Q: The target is a DUF4873 domain-containing protein from Streptomyces: MKSYTGNAVVLVNAREIEAEVDMRQHIEYVQVGKDHLPGPTSWDGRLSVPAREGWTIESADQPHLLIGDSAAEFLISGGDPSTGEFTIRGNGAQPF

The starting design is an antibody Fv: VH: QVQLVQSGGEVKKPGASVKVSCKASGYGSDLDAASWVRQAPGQGLEWMGWIDAVKDETKYAQKVQGRVSMTIDTHTSTANMELRSLRSDDTAVYYCAKVEILVTKDGSFLDLEVWGQGTTVTVSS VL: DVVMTQSPLSLPVTLGQPASISCRSSQSLLYSNGNNYLSWFQQRPGQSPRRLIYKGSNRASGVPDRFSGSGSGTDFTLKISRVEAEDVGVYYCMQNFQIPLTFGGGTKVEIK

This is the structural model for those sequences.
């Protein structure tokens, strides 16, 4: 199980937005017969962007989270665009 | 990938005006901000200004201030630059560029992510 | 205005050898977030500029890893680890720390 707390970048259209995140990976295990096998991975956590960009993030089409050299698309699952504080989620490979 | 396609080259007399267009196409081709840069024959690059269509802001380089207008039609993803009262030293290749905005906690910085193919403007008597 | 000074003006290179281009700014381009707002562009003969590096050391998408940017503050370097024939052209640095954006005078890379 992976987690990441620190700096990130949000990629939206032609904007690179400095952000801070606190992210966690989840691995769902599914029962196949008597075995528990790893199923799909997902990840979620908190995203903080400058407040002036909150509505940019909330209205974004296909935003990506970049950490180091890895990027992955995410969805907003909650938060307050007026403050730039969000909860986000993604499916598949995490960027951390 | 975004591509910027500019209008064709033009020959003008001193005192005339020229309008150069720049259309964005391809994946992610929204054109919210654009910048213009020119290059005189055999010379380097000179920034002319930029426009942010979202914030409705423009800024022009001092050398062309008062003679230039920049617009973006966000519906057609087309940027336009008009340079008036042309002089022989306005002879150059004119480039549009899609602006990338680099947002920080307390500021923003603009960069020139993708460039058009260039438009040659020749001003001769 | 920030003055950008490049050296050398002309850089003859041998294929497969490294090349190094220097760029100096008249003021620091280092911002409080730790990033340098300095980009490098390549202009091949007869073509428009193409961004290679932004924020001092970040390689733009699609740029081969033989290109790297380094430096901080006022002194910056673009390196090509092994020059290929397609690398012929003029290279420009540009500061985007403040408006107006300003470019260096260019460095012409030629195969000797």
């Amino acid at each position: 199980m992976k987690s990441y707390t620190g700096n990130a970048v949000v990629l939206v259209n032609a904007r690179e937005i400095e952000a801070e995140v606190d992210m966690r990976q989840h691995i769902e295990y599914v029962q196949v017969g008597k075995d528990h096998l790893p199923g799909p991975t997902s990840w979620d956590g908190r995203l903080s962007v400058p407040a002036r960009e909150g509505w940019t993030i909330e209205s974004a089409d296909q935003p990506h989270l970049l950490i180091g050299d890895s990027a992955a698309e995410f969805l907003i699952s909650g938060g307050d665009p007026s403050t730039g504080e969000f909860t986000i989620r993604g499916n598949g490979a995490q960027p951390f | 990938q975004v591509q910027l396609v500019q209008s064709g080259g033009e020959v003008k007399k001193p005192g005339a005006s020229v309008k150069v267009s720049c259309k964005a196409s391809g994946y992610g081709s929204d054109l919210d901000a654009a910048s213009w840069v020119r290059q005189a024959p055999g010379q380097g690059l000179e920034w002319m200004g930029w426009i942010d269509a979202v914030k409705d802001e423009t800024k022009y380089a001092q050398k062309v201030q008062g003679r230039v207008s920049m617009t973006i039609d966000t519906h057609t993803s087309t940027a336009n630059m008009e340079l008036r009262s042309l002089r022989s030293d306005d002879t150059a290749v004119y480039y549009c560029a899609k602006v990338e905005i680099l947002v920080t906690k307390d500021g923003s910085f603009l960069d020139l992510e993708v460039w058009g193919q260039g438009t040659t403007v020749t001003v001769s008597s | 205005d920030v003055v950008m000074t490049q050296s050398p003006l002309s850089l003859p290179v041998t294929l497969g050898q490294p090349a190094s281009i220097s760029c100096r700014s008249s003021q620091s381009l280092l911002y409080s977030n730790g990033n340098n707002y300095l980009s490098w562009f390549q202009q091949r003969p007869g073509q428009s500029p193409r961004r290679l590096i932004y924020k001092g050391s970040n390689r733009a998408s699609g740029v081969p890893d033989r290109f790297s940017g380094s430096g901080s503050g006022t002194d910056f370097t673009l390196k090509i680890s092994r020059v290929e024939a397609e690398d012929v052209g003029v290279y420009y640095c540009m500061q985007n720390f403040q408006i107006p954006l300003t470019f260096g005078g260019g460095t012409k890379v030629e195969i000797k």

How does it sit on the target?

A: Every structure and outcome here is computed, with no experimental check. Binder residues are marked VH or VL, the others are the target's, and numbering is sequential along each chain.

CDR-H3 runs beside a target strand, with backbone hydrogen bonds from VH Ile101 to Ala14 and Glu16, and from VH Val103 to Glu16 and Glu18. The loop's backbone also engages Arg52. VL Asn33 and VL Asn35 hydrogen-bond to Glu18, while VL Tyr54 and VL Lys55 meet Glu16.

Q: VH Asp32, in CDR-H1, hydrogen-bonds to Asn13. What does VH D32H do to binding?

A: It greatly weakens predicted binding, leaving no reliable pose. That hydrogen bond may matter in this setting.

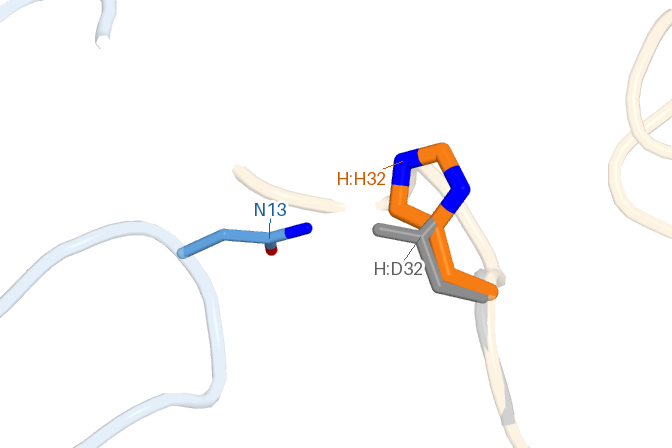
VH D32H is overlaid on the earlier pose near Asn13, with the old side chain gray, the new one orange and target residues blue. These views use one predicted model apiece and draw its polar contacts as dashes; the text follows the consensus of the predictions, so the two can differ.

Q: VH Leu102, in CDR-H3, rests against Glu16. Does VH L102V leave the target bound more firmly?

A: Yes, more firmly in the model, making this the best design so far. Valine still touches Glu16, and its branched shape may favor strand pairing. In CDR-H2, VH Asp52 gains a salt bridge to Arg15, while VH Lys55 leaves Arg15 for Glu53 and the Arg52 backbone. VH Glu100 eases away from Glu16, and VH Lys105 loses its salt bridge to Glu20.

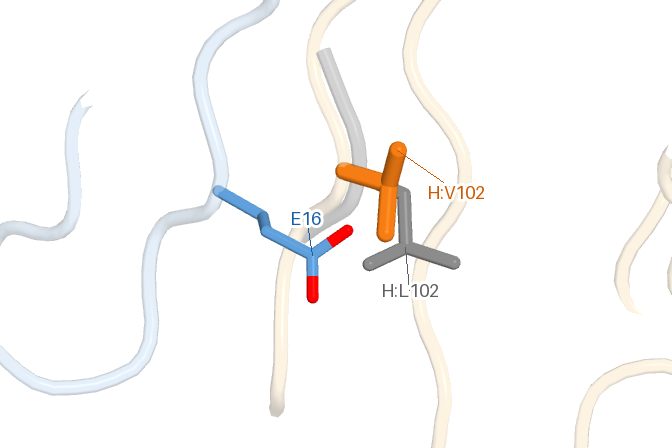
VH L102V is shown beside Glu16.

Q: VH Lys105 hydrogen-bonds to Arg52 through its backbone. Is VH K105A expected to enhance or reduce affinity?

A: It is expected to do neither, and lysine stays. Alanine makes the same backbone bond, so the long side chain seems dispensable.

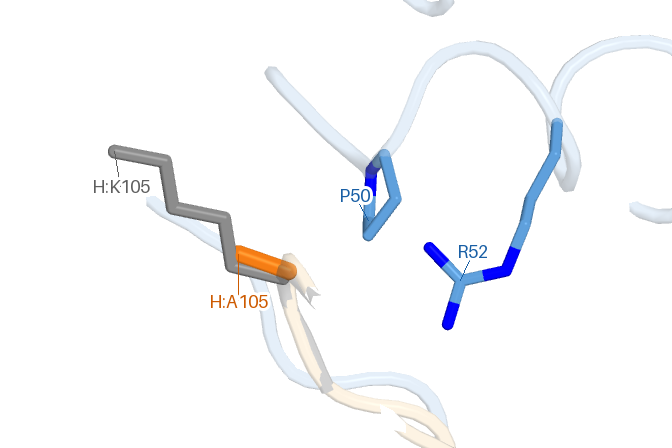
VH K105A is shown with Pro50 and Arg52.

Q: VH Lys98 grazes Ala14, VH Val103 nestles against Ile17 and Glu53, and VL Asn33 bonds to Glu18. Which way does binding move with VH K98R + VH V103A + VL N33S?

A: Sharply downward in the prediction, with no dependable placement. Lost packing or hydrogen bonding could be responsible, but the mutations cannot be separated.

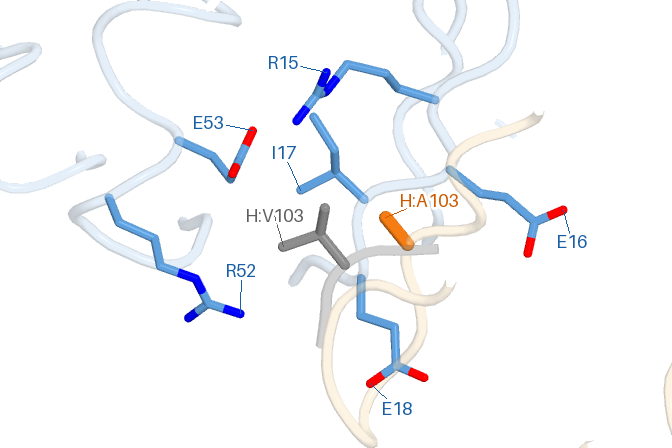
VH V103A is overlaid on the earlier pose near Ile17 and Glu53.

Q: Might VH V103F, changing only that valine against Ile17 and Glu53, bind more poorly?

A: Yes, much poorer binding is expected, and the pose becomes uncertain. The ring is probably too bulky for a spot that fits valine.

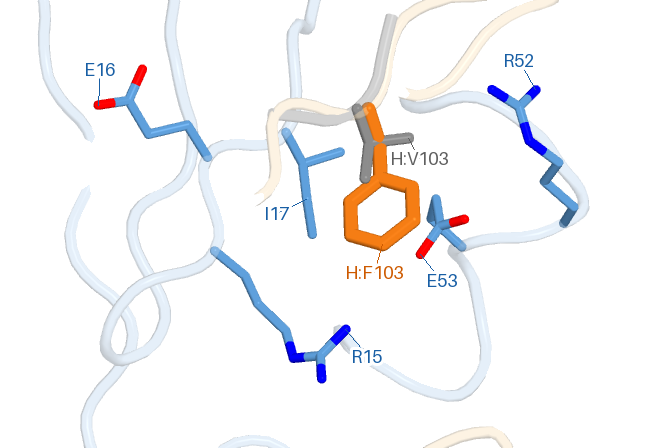
VH V103F is shown with Ile17, Arg52 and Glu53.

Q: VH Asp106 only brushes Arg52. What does VH D106Y do to binding?

A: It weakens predicted binding. Tyrosine's contact is just as slight, and some attraction between aspartate and arginine may be lost.

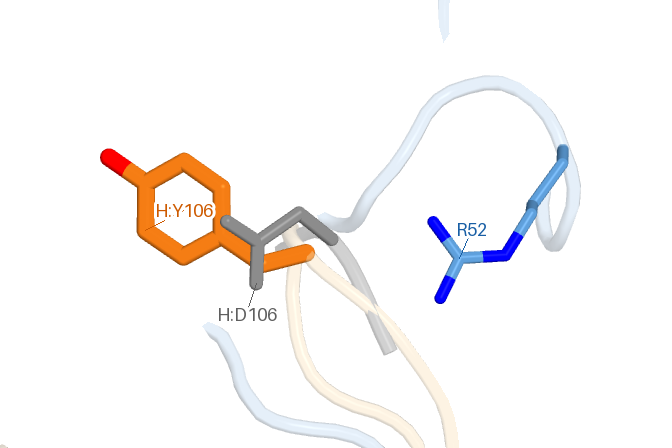
VH D106Y is shown beside Arg52.

Q: VH Ser108 also has only marginal contact with Arg52. Does VH S108G hold the target more firmly than the best design so far?

A: No, far less firmly by prediction, with no convincing complex. Glycine may make the loop too flexible to hold its shape.

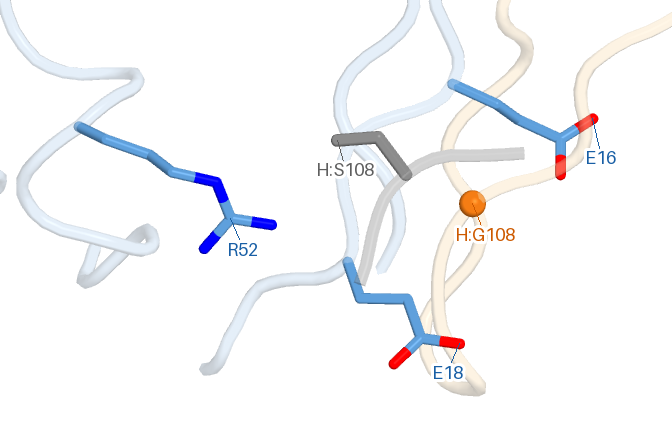
VH S108G is overlaid on the earlier pose near Glu16, Glu18 and Arg52.

Q: VH Lys55 engages Arg52 and Glu53, VH Val102 rests on Glu16, and VH Ser108 skims Arg52. Should VH K55D + V102P + S108Q enhance or reduce affinity?

A: It is expected to reduce it greatly, and no trustworthy pose emerges. Aspartate could repel Glu53 and proline could distort the strand, though neither effect is isolated.

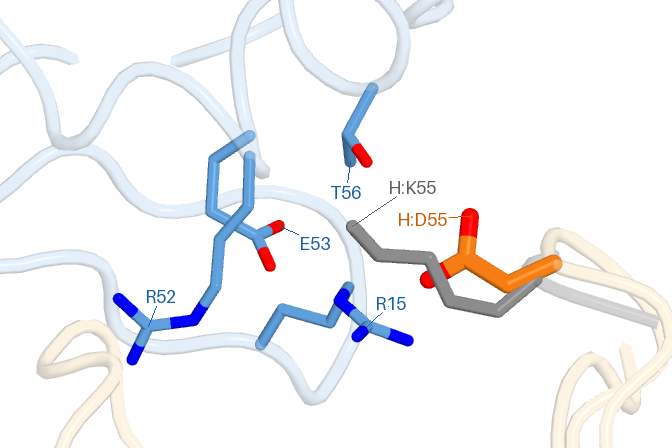
VH K55D is overlaid on the earlier pose near Arg15, Arg52 and Glu53.

Q: VH Ile101 pairs with the target strand and leans on Arg15. In which direction does VH I101E move binding?

A: Steeply downward in the model, leaving the placement unresolved. Although glutamate might attract Arg15, this position seems to depend on isoleucine's nonpolar packing and preference for strands.

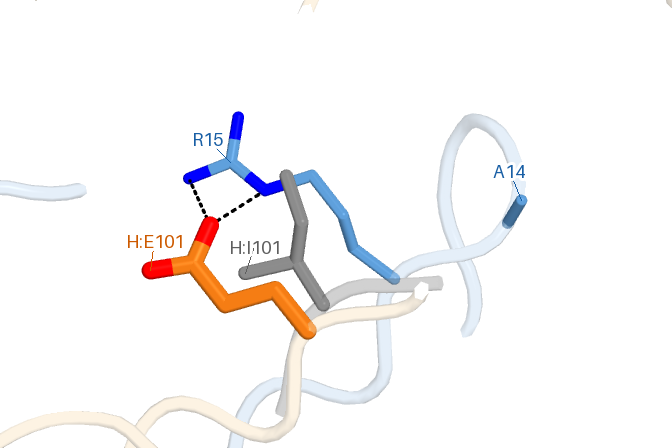
VH I101E is shown with Ala14 and Arg15.

Q: VH Glu100 scarcely reaches Ala14. Might the VH E100M variant bind more poorly?

A: No, it is predicted to bind better, and it joins VH L102V in the best design so far. Methionine lies against Ala14, Arg15 and Glu16. VH Lys55 now rests on Arg15, while VH Asp32 loses its bond to Asn13. Removing a negative charge near Glu16 probably helps, as may the added packing.

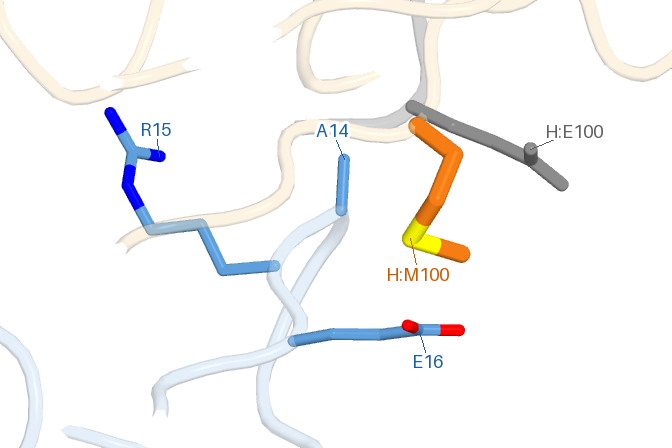
VH E100M is shown with Ala14, Arg15 and Glu16.

Q: VH Val99, VH Asp106 and VL Tyr37 lightly touch Ala14, Arg52 and Glu18, respectively. What does VH V99A + VH D106S + VL Y37F do to binding?

A: It greatly weakens predicted binding. The new VH residues keep those faint contacts, VL Phe37 has no consistent one, and VH Val54 stops packing against Arg15. These small changes do not explain so large a drop.

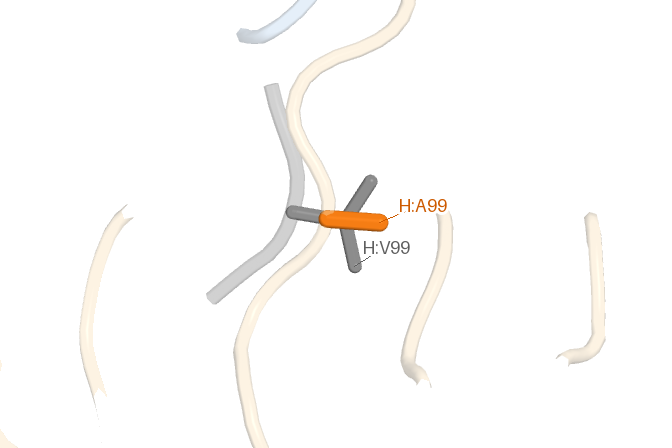
VH V99A is shown with no target residue close enough to draw.

Q: VH Asp32 now only grazes Asn13 and Ala14, VH Met100 covers Ala14 through Glu16, and the VH Gly107 backbone bonds to Arg52. Does VH D32H + M100K + G107S hold the target more firmly?

A: Yes, more firmly as modelled, and all three mutations are carried forward. VH His32 rests against Asn13, and VH Lys100 against the oppositely charged Glu16. VH Ser107 keeps the backbone bond, and VH Ser108 gains a hydrogen bond to Arg52. No single mutation can take the credit. Histidine may be tolerated now because the aspartate's hydrogen bond is already gone.

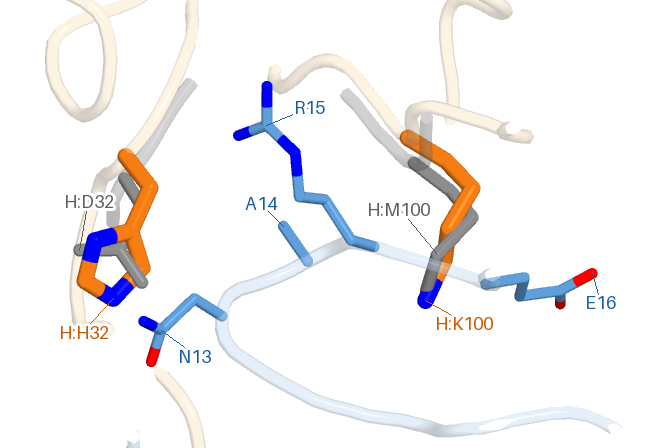
VH M100K and VH D32H are shown with Asn13 through Glu16.

Q: VH Asp106 still just brushes Arg52. Is VH D106T expected to enhance or reduce affinity?

A: Neither is expected, so aspartate stays. Threonine makes the same light contact, suggesting that a negative charge is not essential here.

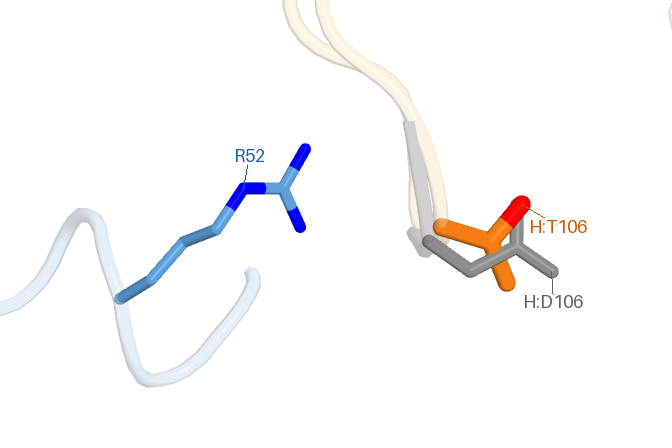
VH D106T is shown beside Arg52.

Q: VH Lys55 contacts Arg15, Arg52 and Glu53, while VH Ile101 and VH Val103 pair with the target strand. Which way does binding go with VH K55H + I101D + V103W?

A: Far downward in the prediction, with no credible pose. This echoes the earlier acid at VH 101 and ring at VH 103, though each mutation's share is unknown.

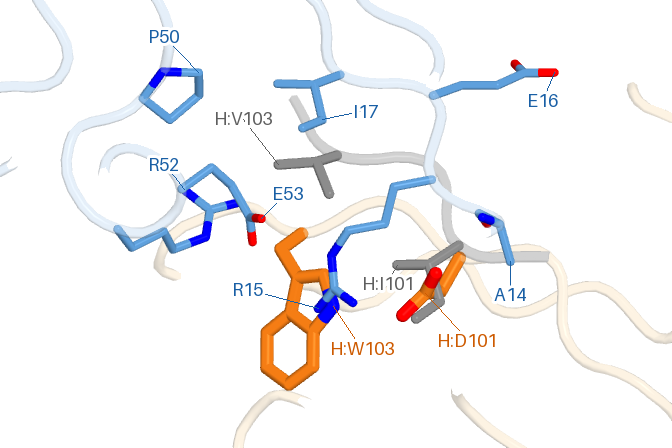
VH V103W and VH I101D are overlaid on the earlier pose near Arg15, Ile17 and Glu53.

Q: VH Val54 skims Arg15 and Thr56, VH Lys100 lies on Glu16, and VH Thr104 rests on Glu18 with its backbone bonded to Arg52. Might VH V54Q + K100Y + T104E bind more poorly?

A: No, predicted binding is similar, and the variant is not kept. VH Gln54 hydrogen-bonds to Asn13 and Ser59, and VH Tyr100 to Glu16. However, VH Glu104 puts a like charge beside Glu18, which loses its bond to VL Asn33. Gains and losses may cancel.

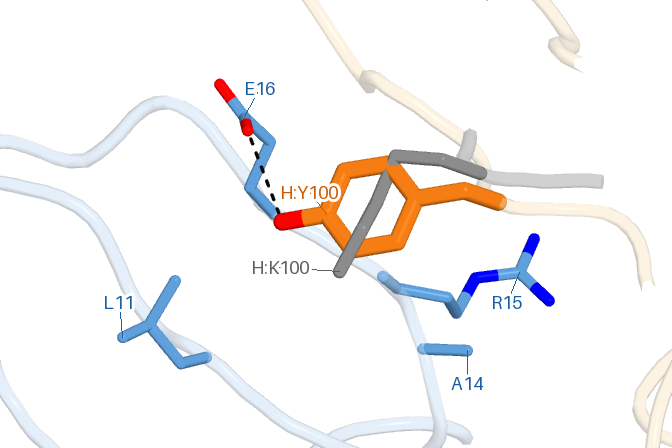
VH K100Y is shown with Leu11, Ala14, Arg15 and Glu16.

Q: VH Val102 now only grazes Glu16, with VH Val54 still near Thr56 and VH Thr104 on Glu18. What does VH V54L + V102A + T104E do to binding?

A: It weakens predicted binding. Leucine settles against Thr56 and alanine hardly reaches Glu16. VH Glu104 again sits by Glu18, and the VL Asn33 bond is again lost, perhaps with less to compensate.

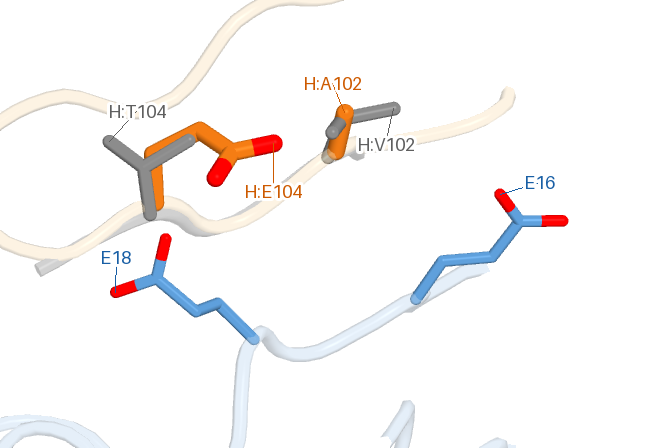
VH T104E and VH V102A are shown with Glu16 and Glu18.

Q: The VH Lys105 backbone still bonds to Arg52. In this background, does VH K105A hold the target more firmly?

A: No, about as firmly in the model, so lysine remains. The bond persists, presumably because it needs no particular side chain.

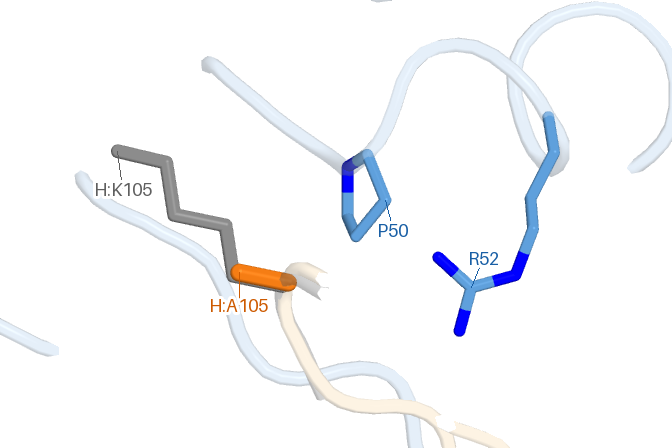
VH K105A is shown near Pro50 and Arg52.

Q: Which design is best overall?

A: The one carrying VH D32H + E100K + L102V + G107S, which has a confidently modelled interface and is predicted to bind far better than the start: VH: QVQLVQSGGEVKKPGASVKVSCKASGYGSDLHAASWVRQAPGQGLEWMGWIDAVKDETKYAQKVQGRVSMTIDTHTSTANMELRSLRSDDTAVYYCAKVKIVVTKDSSFLDLEVWGQGTTVTVSS VL: DVVMTQSPLSLPVTLGQPASISCRSSQSLLYSNGNNYLSWFQQRPGQSPRRLIYKGSNRASGVPDRFSGSGSGTDFTLKISRVEAEDVGVYYCMQNFQIPLTFGGGTKVEIK

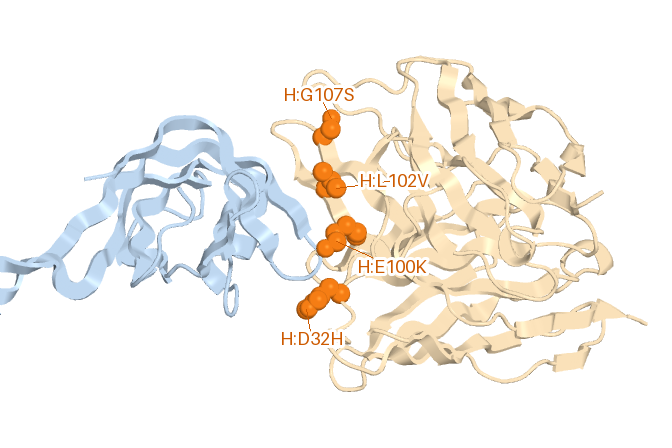
The final complex has the target in pale blue, the binder in pale orange and the side chains that differ from the start as orange spheres.

Q: What does this target want from a binder?

A: The predictions favor a CDR-H3 that pairs with the target from Ala14 to Glu18, using branched, nonpolar residues: VH Ile101, VH Val102 and VH Val103. Near Glu16, they prefer methionine at VH 100, or lysine with its accompanying mutations, to glutamate. Around this core, VH Asp52 and VH Lys55 complement the charges of Arg15 and Glu53, VL Asn33 bonds to Glu18, and the loop backbone and VH Ser108 hold Arg52. VH 105 tolerates alanine, and VH 106 threonine.

They disfavor an acid at VH 101, an aromatic ring at VH 103, tyrosine at VH 106 and glycine at VH 108. Acids at VH 55 and VH 104 also look risky, though that evidence comes only from combined mutations.